Engineer: The target is small ribosomal subunit protein uS19c: MTRSLKKNPFVANHLLRKIEKLNKKAEKEIIVTWSRASTIIPTMIGHTIAIHNGREHLPIYITDRMVGHKLGEFAPTLNFRGHAKNDNKSRR

The starting design is an 86-residue minibinder: SEPERVLREMVRVAERAGASRLFRELLRLWLRTYRRAGSKKIQIGEIIIEQLSIVIEEEENESLKRRLRRLLRRFERALERYRRRQ

In silico complex, binder last:
Amino acid sequence: MTRSLKKNPFVANHLLRKIEKLNKKAEKEIIVTWSRASTIIPTMIGHTIAIHNGREHLPIYITDRMVGHKLGEFAPTLNFRGHAKNDNKSRR
Amino acid sequence: SEPERVLREMVRVAERAGASRLFRELLRLWLRTYRRAGSKKIQIGEIIIEQLSIVIEEEENESLKRRLRRLLRRFERALERYRRRQ
Repeated sequence: MTRSLKKNPFVANHLLRKIEKLNKKAEKEIIVTWSRASTIIPTMIGHTIAIHNGREHLPIYITDRMVGHKLGEFAPTLNFRGHAKNDNKSRR
Repeated sequence: SEPERVLREMVRVAERAGASRLFRELLRLWLRTYRRAGSKKIQIGEIIIEQLSIVIEEEENESLKRRLRRLLRRFERALERYRRRQ
């Protein structure tokens, strides 16, 4: 039977290591990452993660309601092509 | 822009009152991101509002929290005026 919770949440190794290090030291610092695909896990709660959005890193404070979601869901992509989507009426 | 000016004021207030290092860093990064958001300023601004409504309450200094809450309301109103002009 498949594990219905989620097969194997992806979390980038550098992000895991940084979270573990900060939790052991009881320190808080903004954690910079490009990994929009990483899943938010409980050990991240209370940390601030700056998620790359195409141009800059948007800092997001992690709450318990975010667990299970991907980091990228909370950092809308930024690009100069906002209106370069030539037909943008049907896209939303 | 007016929302940007309110964010700058929040940074100044937090720095002068000695808010936590993490909170000050977060504000500076949000200001930088807002300035560079281009067409996404409204989306980014709304995320900033939601996030600030949570993290301001982590500050220990009650007078600072009250000041920051008032600035957050100003930011929210400024963002709405900005939205209407788009």

How does it sit?

Analyst: Its second helix lies along target Ile30, Glu56, Leu58 and Pro59, and its third runs from target Pro76 and Leu78 across to Ile60 and Tyr61. Structures and outcomes alike come from comparing computed models, not from measurements.

Engineer: Take that as the template, meaning the best design so far. Does Lys40Val + Gln51Phe undermine what it already does well?

Analyst: Yes, predicted binding weakens. Binder Lys40 and Gln51 normally hydrogen-bond to the backbone of target Thr77 and Tyr61, respectively. Neither new side chain can do that, and the mutant has no reliable placement. Either swap could be responsible.

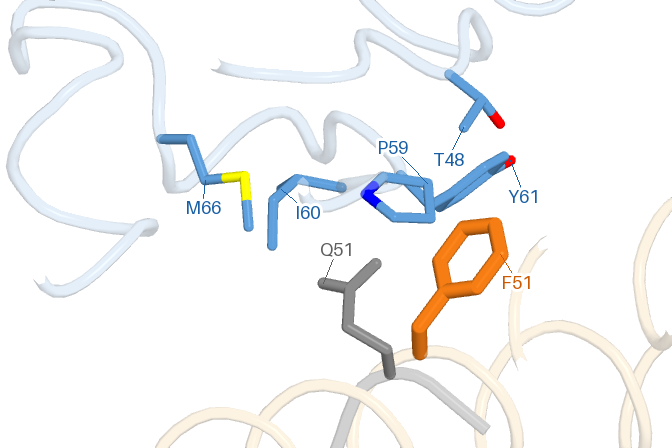
Gln51Phe laid onto the template's pose near target Ile60 and Tyr61, with the old side chain gray, the new one orange and target residues blue. Only one of the repeated predictions is pictured each time, with dashes for its possible hydrogen bonds; a bond that most other predictions lack is treated as absent in the text.

Engineer: Is complex formation favoured or disfavoured by Trp30Val?

Analyst: Disfavoured, in the prediction. On the second helix, Trp30 rests against target Pro59 and hydrogen-bonds to its backbone. Valine has neither the broad ring nor its NH donor, which may be why the docking becomes uncertain.

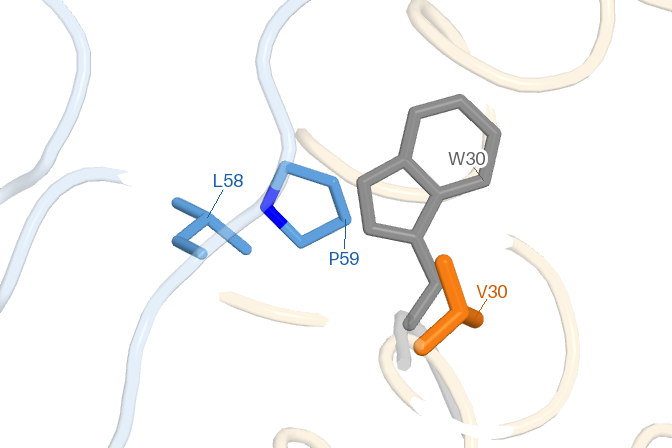
Trp30Val beside target Leu58 and Pro59.

Engineer: What happens to binding if we go with Glu25Phe + Arg36Tyr?

Analyst: It is predicted to weaken. In the template's second helix, Glu25 touches target Ile30, and Arg36 forms a salt bridge with target Glu56, despite the like charge of target Arg55 nearby. Tyrosine gives up that charge pairing, but with no dependable pose and both swaps together, the cause stays open.

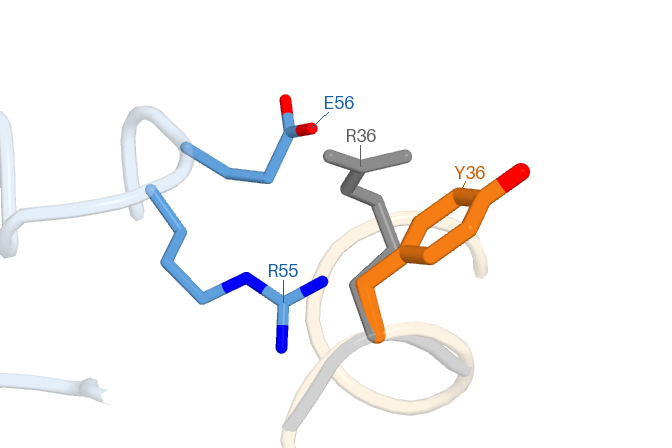
Arg36Tyr laid onto the template's pose near target Arg55 and Glu56.

Engineer: Does Ile47Val undermine the template?

Analyst: No, it keeps pace in the model. This third-helix position loses target Leu58 but holds on to target Pro76, so a slightly smaller hydrophobic side chain seems adequate. With no gain, the template keeps isoleucine.

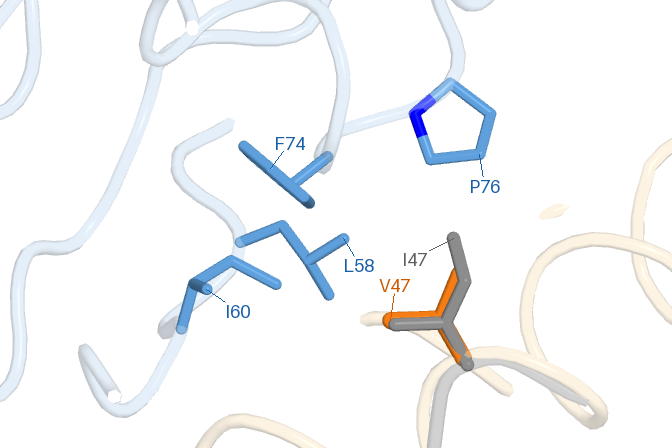
Ile47Val among target Leu58, Ile60, Phe74 and Pro76.

Engineer: Is the complex favoured or disfavoured by Glu25Tyr?

Analyst: Computed to be disfavoured. Glu25 lies against target Ile30, where an aromatic ring might seem a reasonable partner, yet the mutant cannot be placed with confidence. The contacts don't explain why.

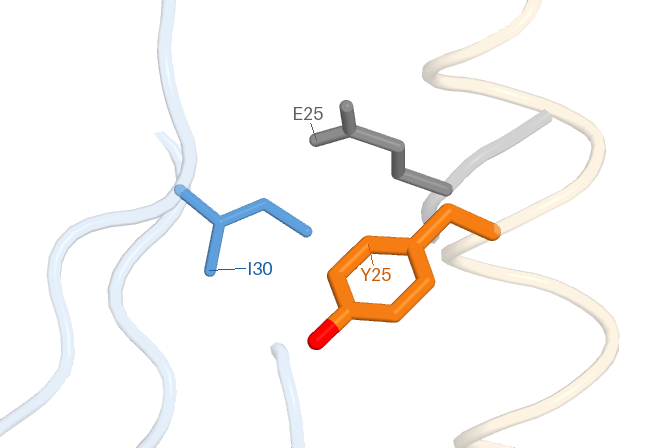
Glu25Tyr next to target Ile30.

Engineer: What happens to binding with Ile47Thr?

Analyst: Modelled binding gets weaker. Ile47 sits against target Leu58 and Pro76, while the threonine mutant finds no convincing pose. Threonine is about the size of the tolerated valine, so the likely problem is its hydroxyl in a greasy patch.

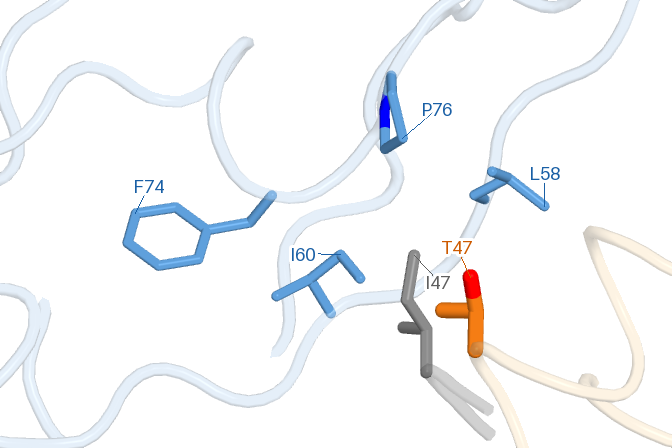
Ile47Thr among target Leu58, Ile60, Phe74 and Pro76.

Engineer: Does Leu29Met undermine what the template does well?

Analyst: No, it builds on it, with a large predicted gain. From the second helix, leucine contacts only target Pro59; methionine keeps that and also reaches target Ile30. Its longer, flexible chain probably fills the space between those hydrophobic residues better. This mutant becomes the template.

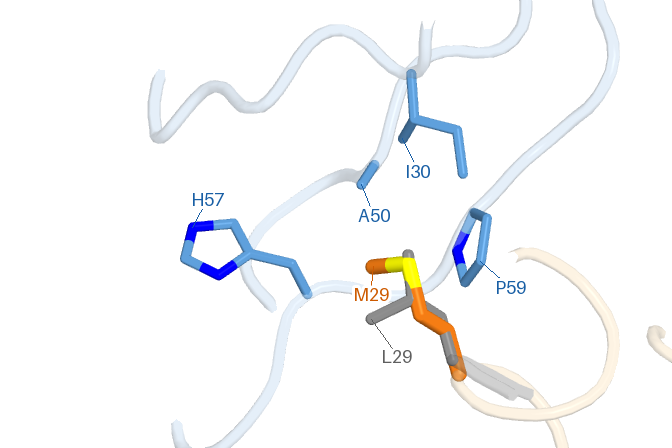
Leu29Met with target Ile30, Ala50, His57 and Pro59.

Engineer: Is complex formation favoured or disfavoured by Val55Leu?

Analyst: Neither; the prediction is about level. Either side chain meets target Tyr61 from the third helix. Elsewhere, binder Thr33 gains hydrogen bonding to target Glu56, while some packing on target Ile30 and Leu58 disappears. These shifts may cancel, and Val55 stays.

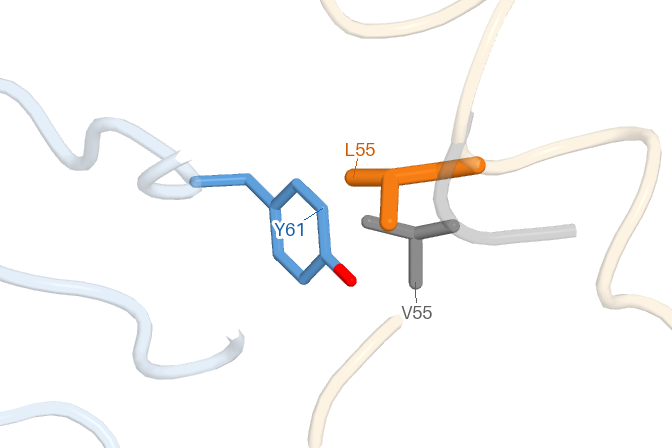
Val55Leu beside target Tyr61.

Engineer: What happens to binding if we go with Thr33Leu?

Analyst: Nothing really; it's roughly unchanged in the model. On the second helix, leucine keeps threonine's contact with target Leu58 and adds target Glu56. Other contacts shuffle: binder Met29 leaves target Ile30, and binder Lys40 trades its hydrogen bond to target Thr77 for contact with target Asn79. It looks like an even exchange, and isn't carried forward.

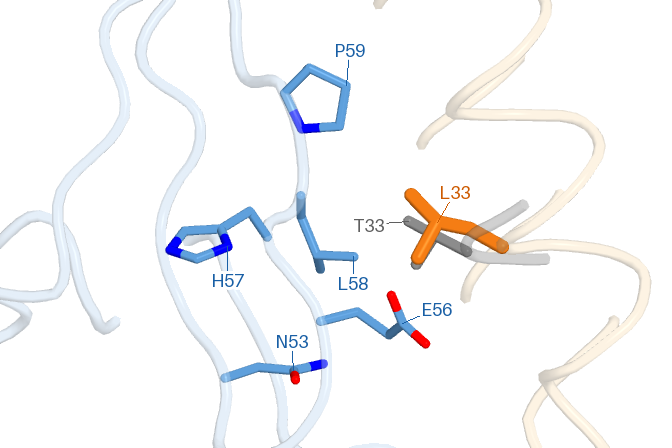
Thr33Leu with target Asn53, Glu56, His57 and Leu58.

Engineer: Does Glu25Asp + Glu58Met undermine the template?

Analyst: No, it improves predicted binding. On the third helix, binder Glu58 only grazes target Tyr61, whereas methionine settles against it, a pairing that suits an aromatic ring. Meanwhile, the shorter Asp25 nearly lets go of target Ile30. The new packing is a plausible cause, but neither swap is seen alone. Both enter the template.

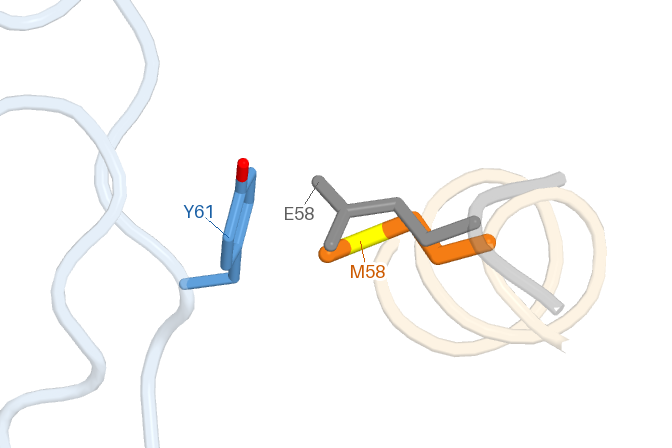
Glu58Met beside target Tyr61.

Engineer: Is the complex favoured or disfavoured by Arg12Glu + Met29Leu?

Analyst: Strongly disfavoured, by the prediction. Position 12, on the binder's first helix, has no consistent target contact with either residue. Going back to Leu29 keeps target Pro59 but loses target Ile30. That fits the earlier gain from methionine, though the charge reversal could contribute too.

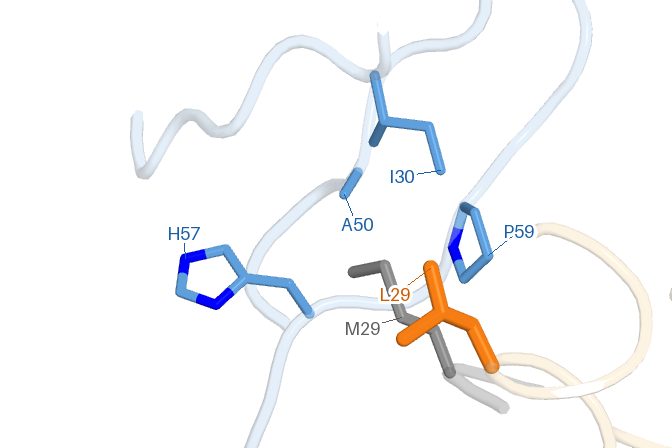
Met29Leu with target Ile30, Ala50, His57 and Pro59.

Engineer: What happens to binding with Gln51Val?

Analyst: It is expected to get much weaker. From the third helix, Gln51 lies against target Ile60 and Tyr61 and hydrogen-bonds to the latter's backbone. Valine is short and has no polar group to offer, and the mutant has no trustworthy pose.

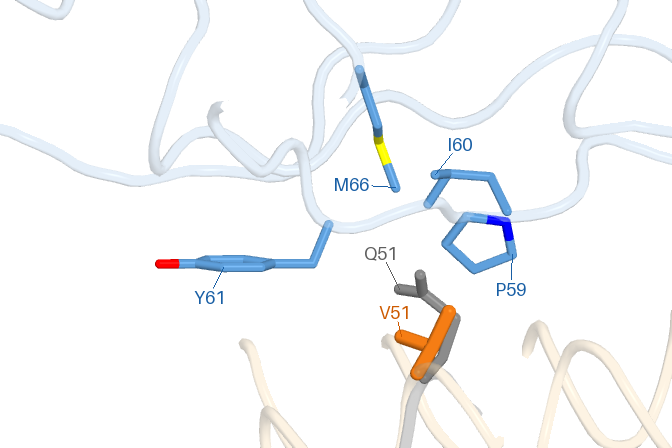
Gln51Val laid onto the template's pose near target Pro59, Ile60, Tyr61 and Met66.

Engineer: Does Gln51Leu undermine what the template does well?

Analyst: Yes, severely, in the model. Leucine is closer to glutamine in size and suits a helix better than valine, yet the placement is again uncertain. That suggests hydrophobic bulk cannot replace the amide's bond to the backbone of target Tyr61.

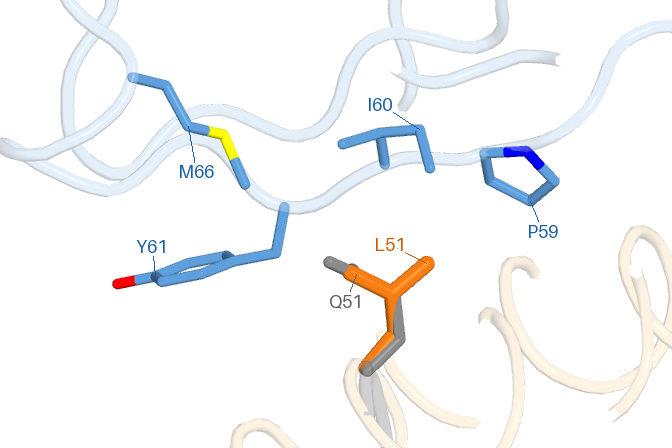
Gln51Leu laid onto the template's pose near target Pro59, Ile60, Tyr61 and Met66.

Engineer: Is complex formation favoured or disfavoured by Ile54Gln?

Analyst: Predicted to be disfavoured. Ile54, on the third helix, presses against target Tyr61, while glutamine only brushes that ring and target Thr63. The ring probably needs the nonpolar cover that isoleucine provides.

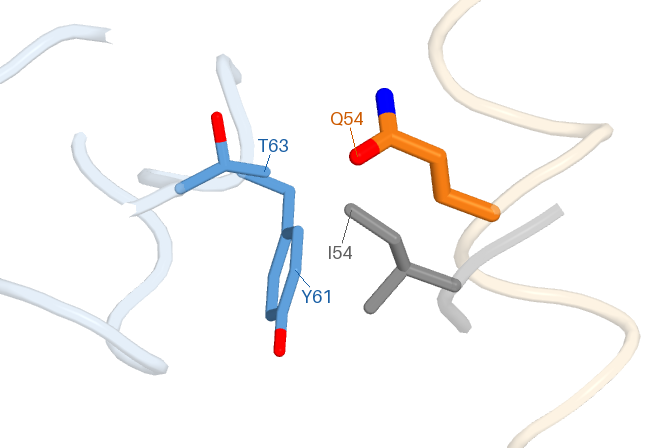
Ile54Gln near target Tyr61 and Thr63.

Engineer: What happens to binding if we go with Thr33Asn?

Analyst: Predicted binding improves. In the current template, Thr33 touches target Leu58 and hydrogen-bonds to the backbone of target His57. Asparagine keeps both, adds a hydrogen bond to target Asn53 and rests against target Glu56. Binder Met29 also picks up target His57, although binder Gln51 and Val55 lose their packing on target Tyr61. An amide can both donate and accept hydrogen bonds, which may explain a gain that leucine doesn't deliver. Asn33 joins the template.

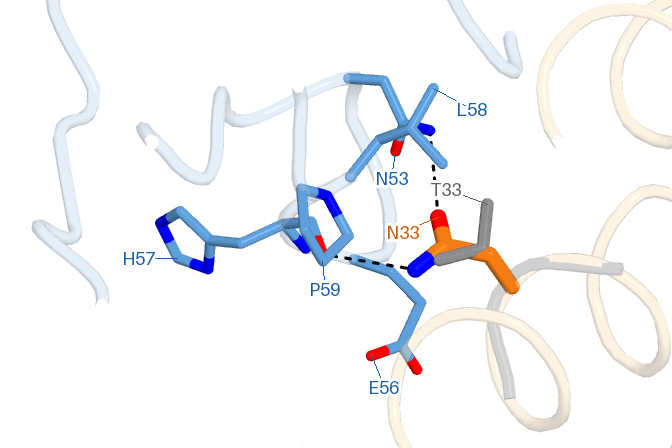
Thr33Asn with target Asn53, Glu56, His57 and Leu58.

Engineer: Does Gln51Arg undermine the template?

Analyst: Yes, the computed loss is large. Gln51 still touches target Ile60 and bonds to the backbone of target Tyr61, whereas the mutant can't be docked reliably. Arginine can donate hydrogen bonds, but it is longer and charged. Taken with valine and leucine, this points to a need for glutamine's particular reach and neutral amide.

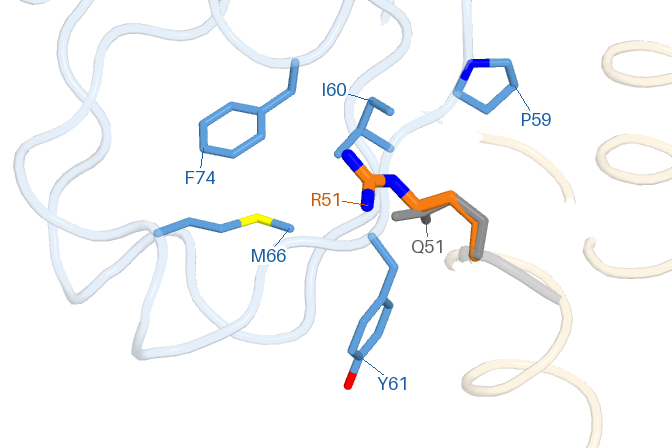
Gln51Arg laid onto the template's pose near target Ile60, Tyr61, Met66 and Phe74.

Engineer: Is the complex favoured or disfavoured by Arg32Lys?

Analyst: Neither; modelled formation is essentially unaffected. From the second helix, both residues lie against target Glu56 and form a salt bridge with it. The positive charge seems to matter more than the group carrying it. The template keeps arginine.

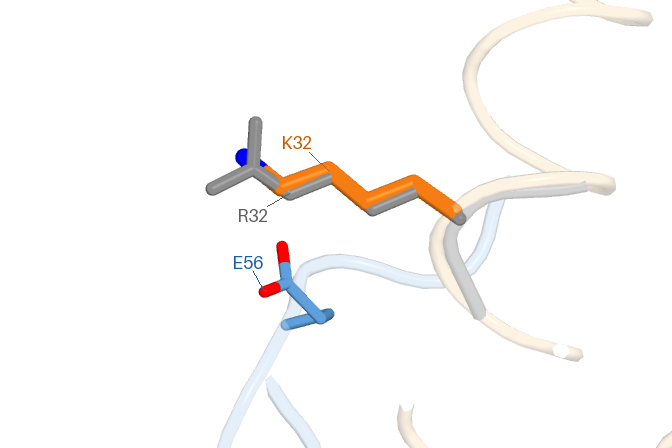
Arg32Lys beside target Glu56.

Engineer: What happens to binding with Glu50Met + Val55Lys?

Analyst: Little change is predicted. On the third helix, Glu50 only skims target Arg65, and methionine finds no lasting partner. Val55 has no steady contact in this template, while lysine lies along target Tyr61 and hydrogen-bonds to target Thr48. Why that brings no net gain isn't clear from the contacts. Neither swap is kept.

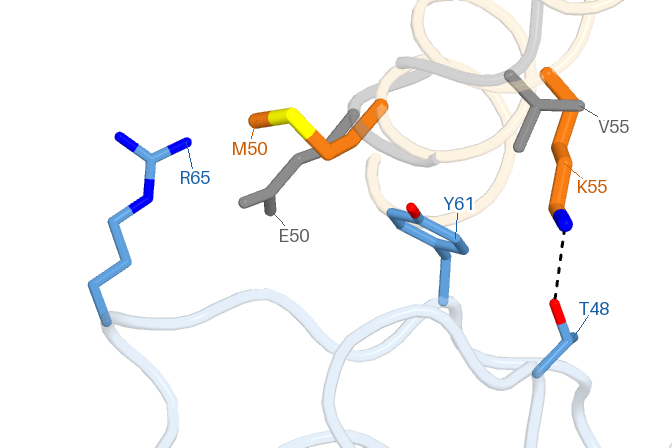
Glu50Met + Val55Lys with target Thr48, Tyr61 and Arg65.

Engineer: Which design ranks best overall?

Analyst: The one carrying Glu25Asp + Leu29Met + Thr33Asn + Glu58Met. Its predicted binding is far better than the starting design's, and its interface is modelled with confidence.

Its sequence is: SEPERVLREMVRVAERAGASRLFRDLLRMWLRNYRRAGSKKIQIGEIIIEQLSIVIEMEENESLKRRLRRLLRRFERALERYRRRQ

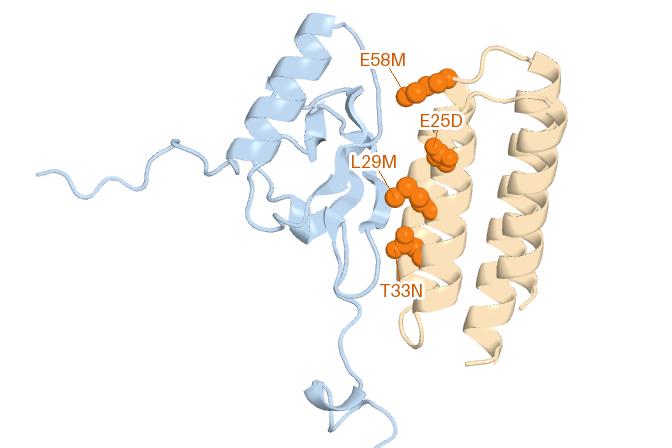
The whole final complex, with the target pale blue, the binder pale orange and side chains that differ from the start as orange spheres.

Engineer: So what does this target want from a binder?

Analyst: The predictions favour hydrophobic packing around well-placed hydrogen bonds to the target strand from His57 to Tyr61. Binder Asn33, Trp30 and Gln51 bond to the backbone of target His57, Pro59 and Tyr61, respectively. That calls for a short amide at 33, a large ring with a donor at 30, and specifically glutamine at 51.

Around these, the models favour methionine at binder position 29, spanning target Ile30 and Pro59, and isoleucine or valine at 47 against target Pro76. Target Tyr61 is covered by binder Ile54 and Met58, though the latter's benefit is seen only alongside Asp25. Positive residues at binder positions 32 and 36 pair with target Glu56, and lysine serves about as well as arginine at 32.

On the binder, the predictions argue against replacing Gln51, shrinking Trp30, returning to leucine at 29, putting polar side chains at 47 or 54, or placing an aromatic ring at 25. Extra contacts alone don't guarantee a predicted gain, so judge each swap by what the rest of the interface keeps as well.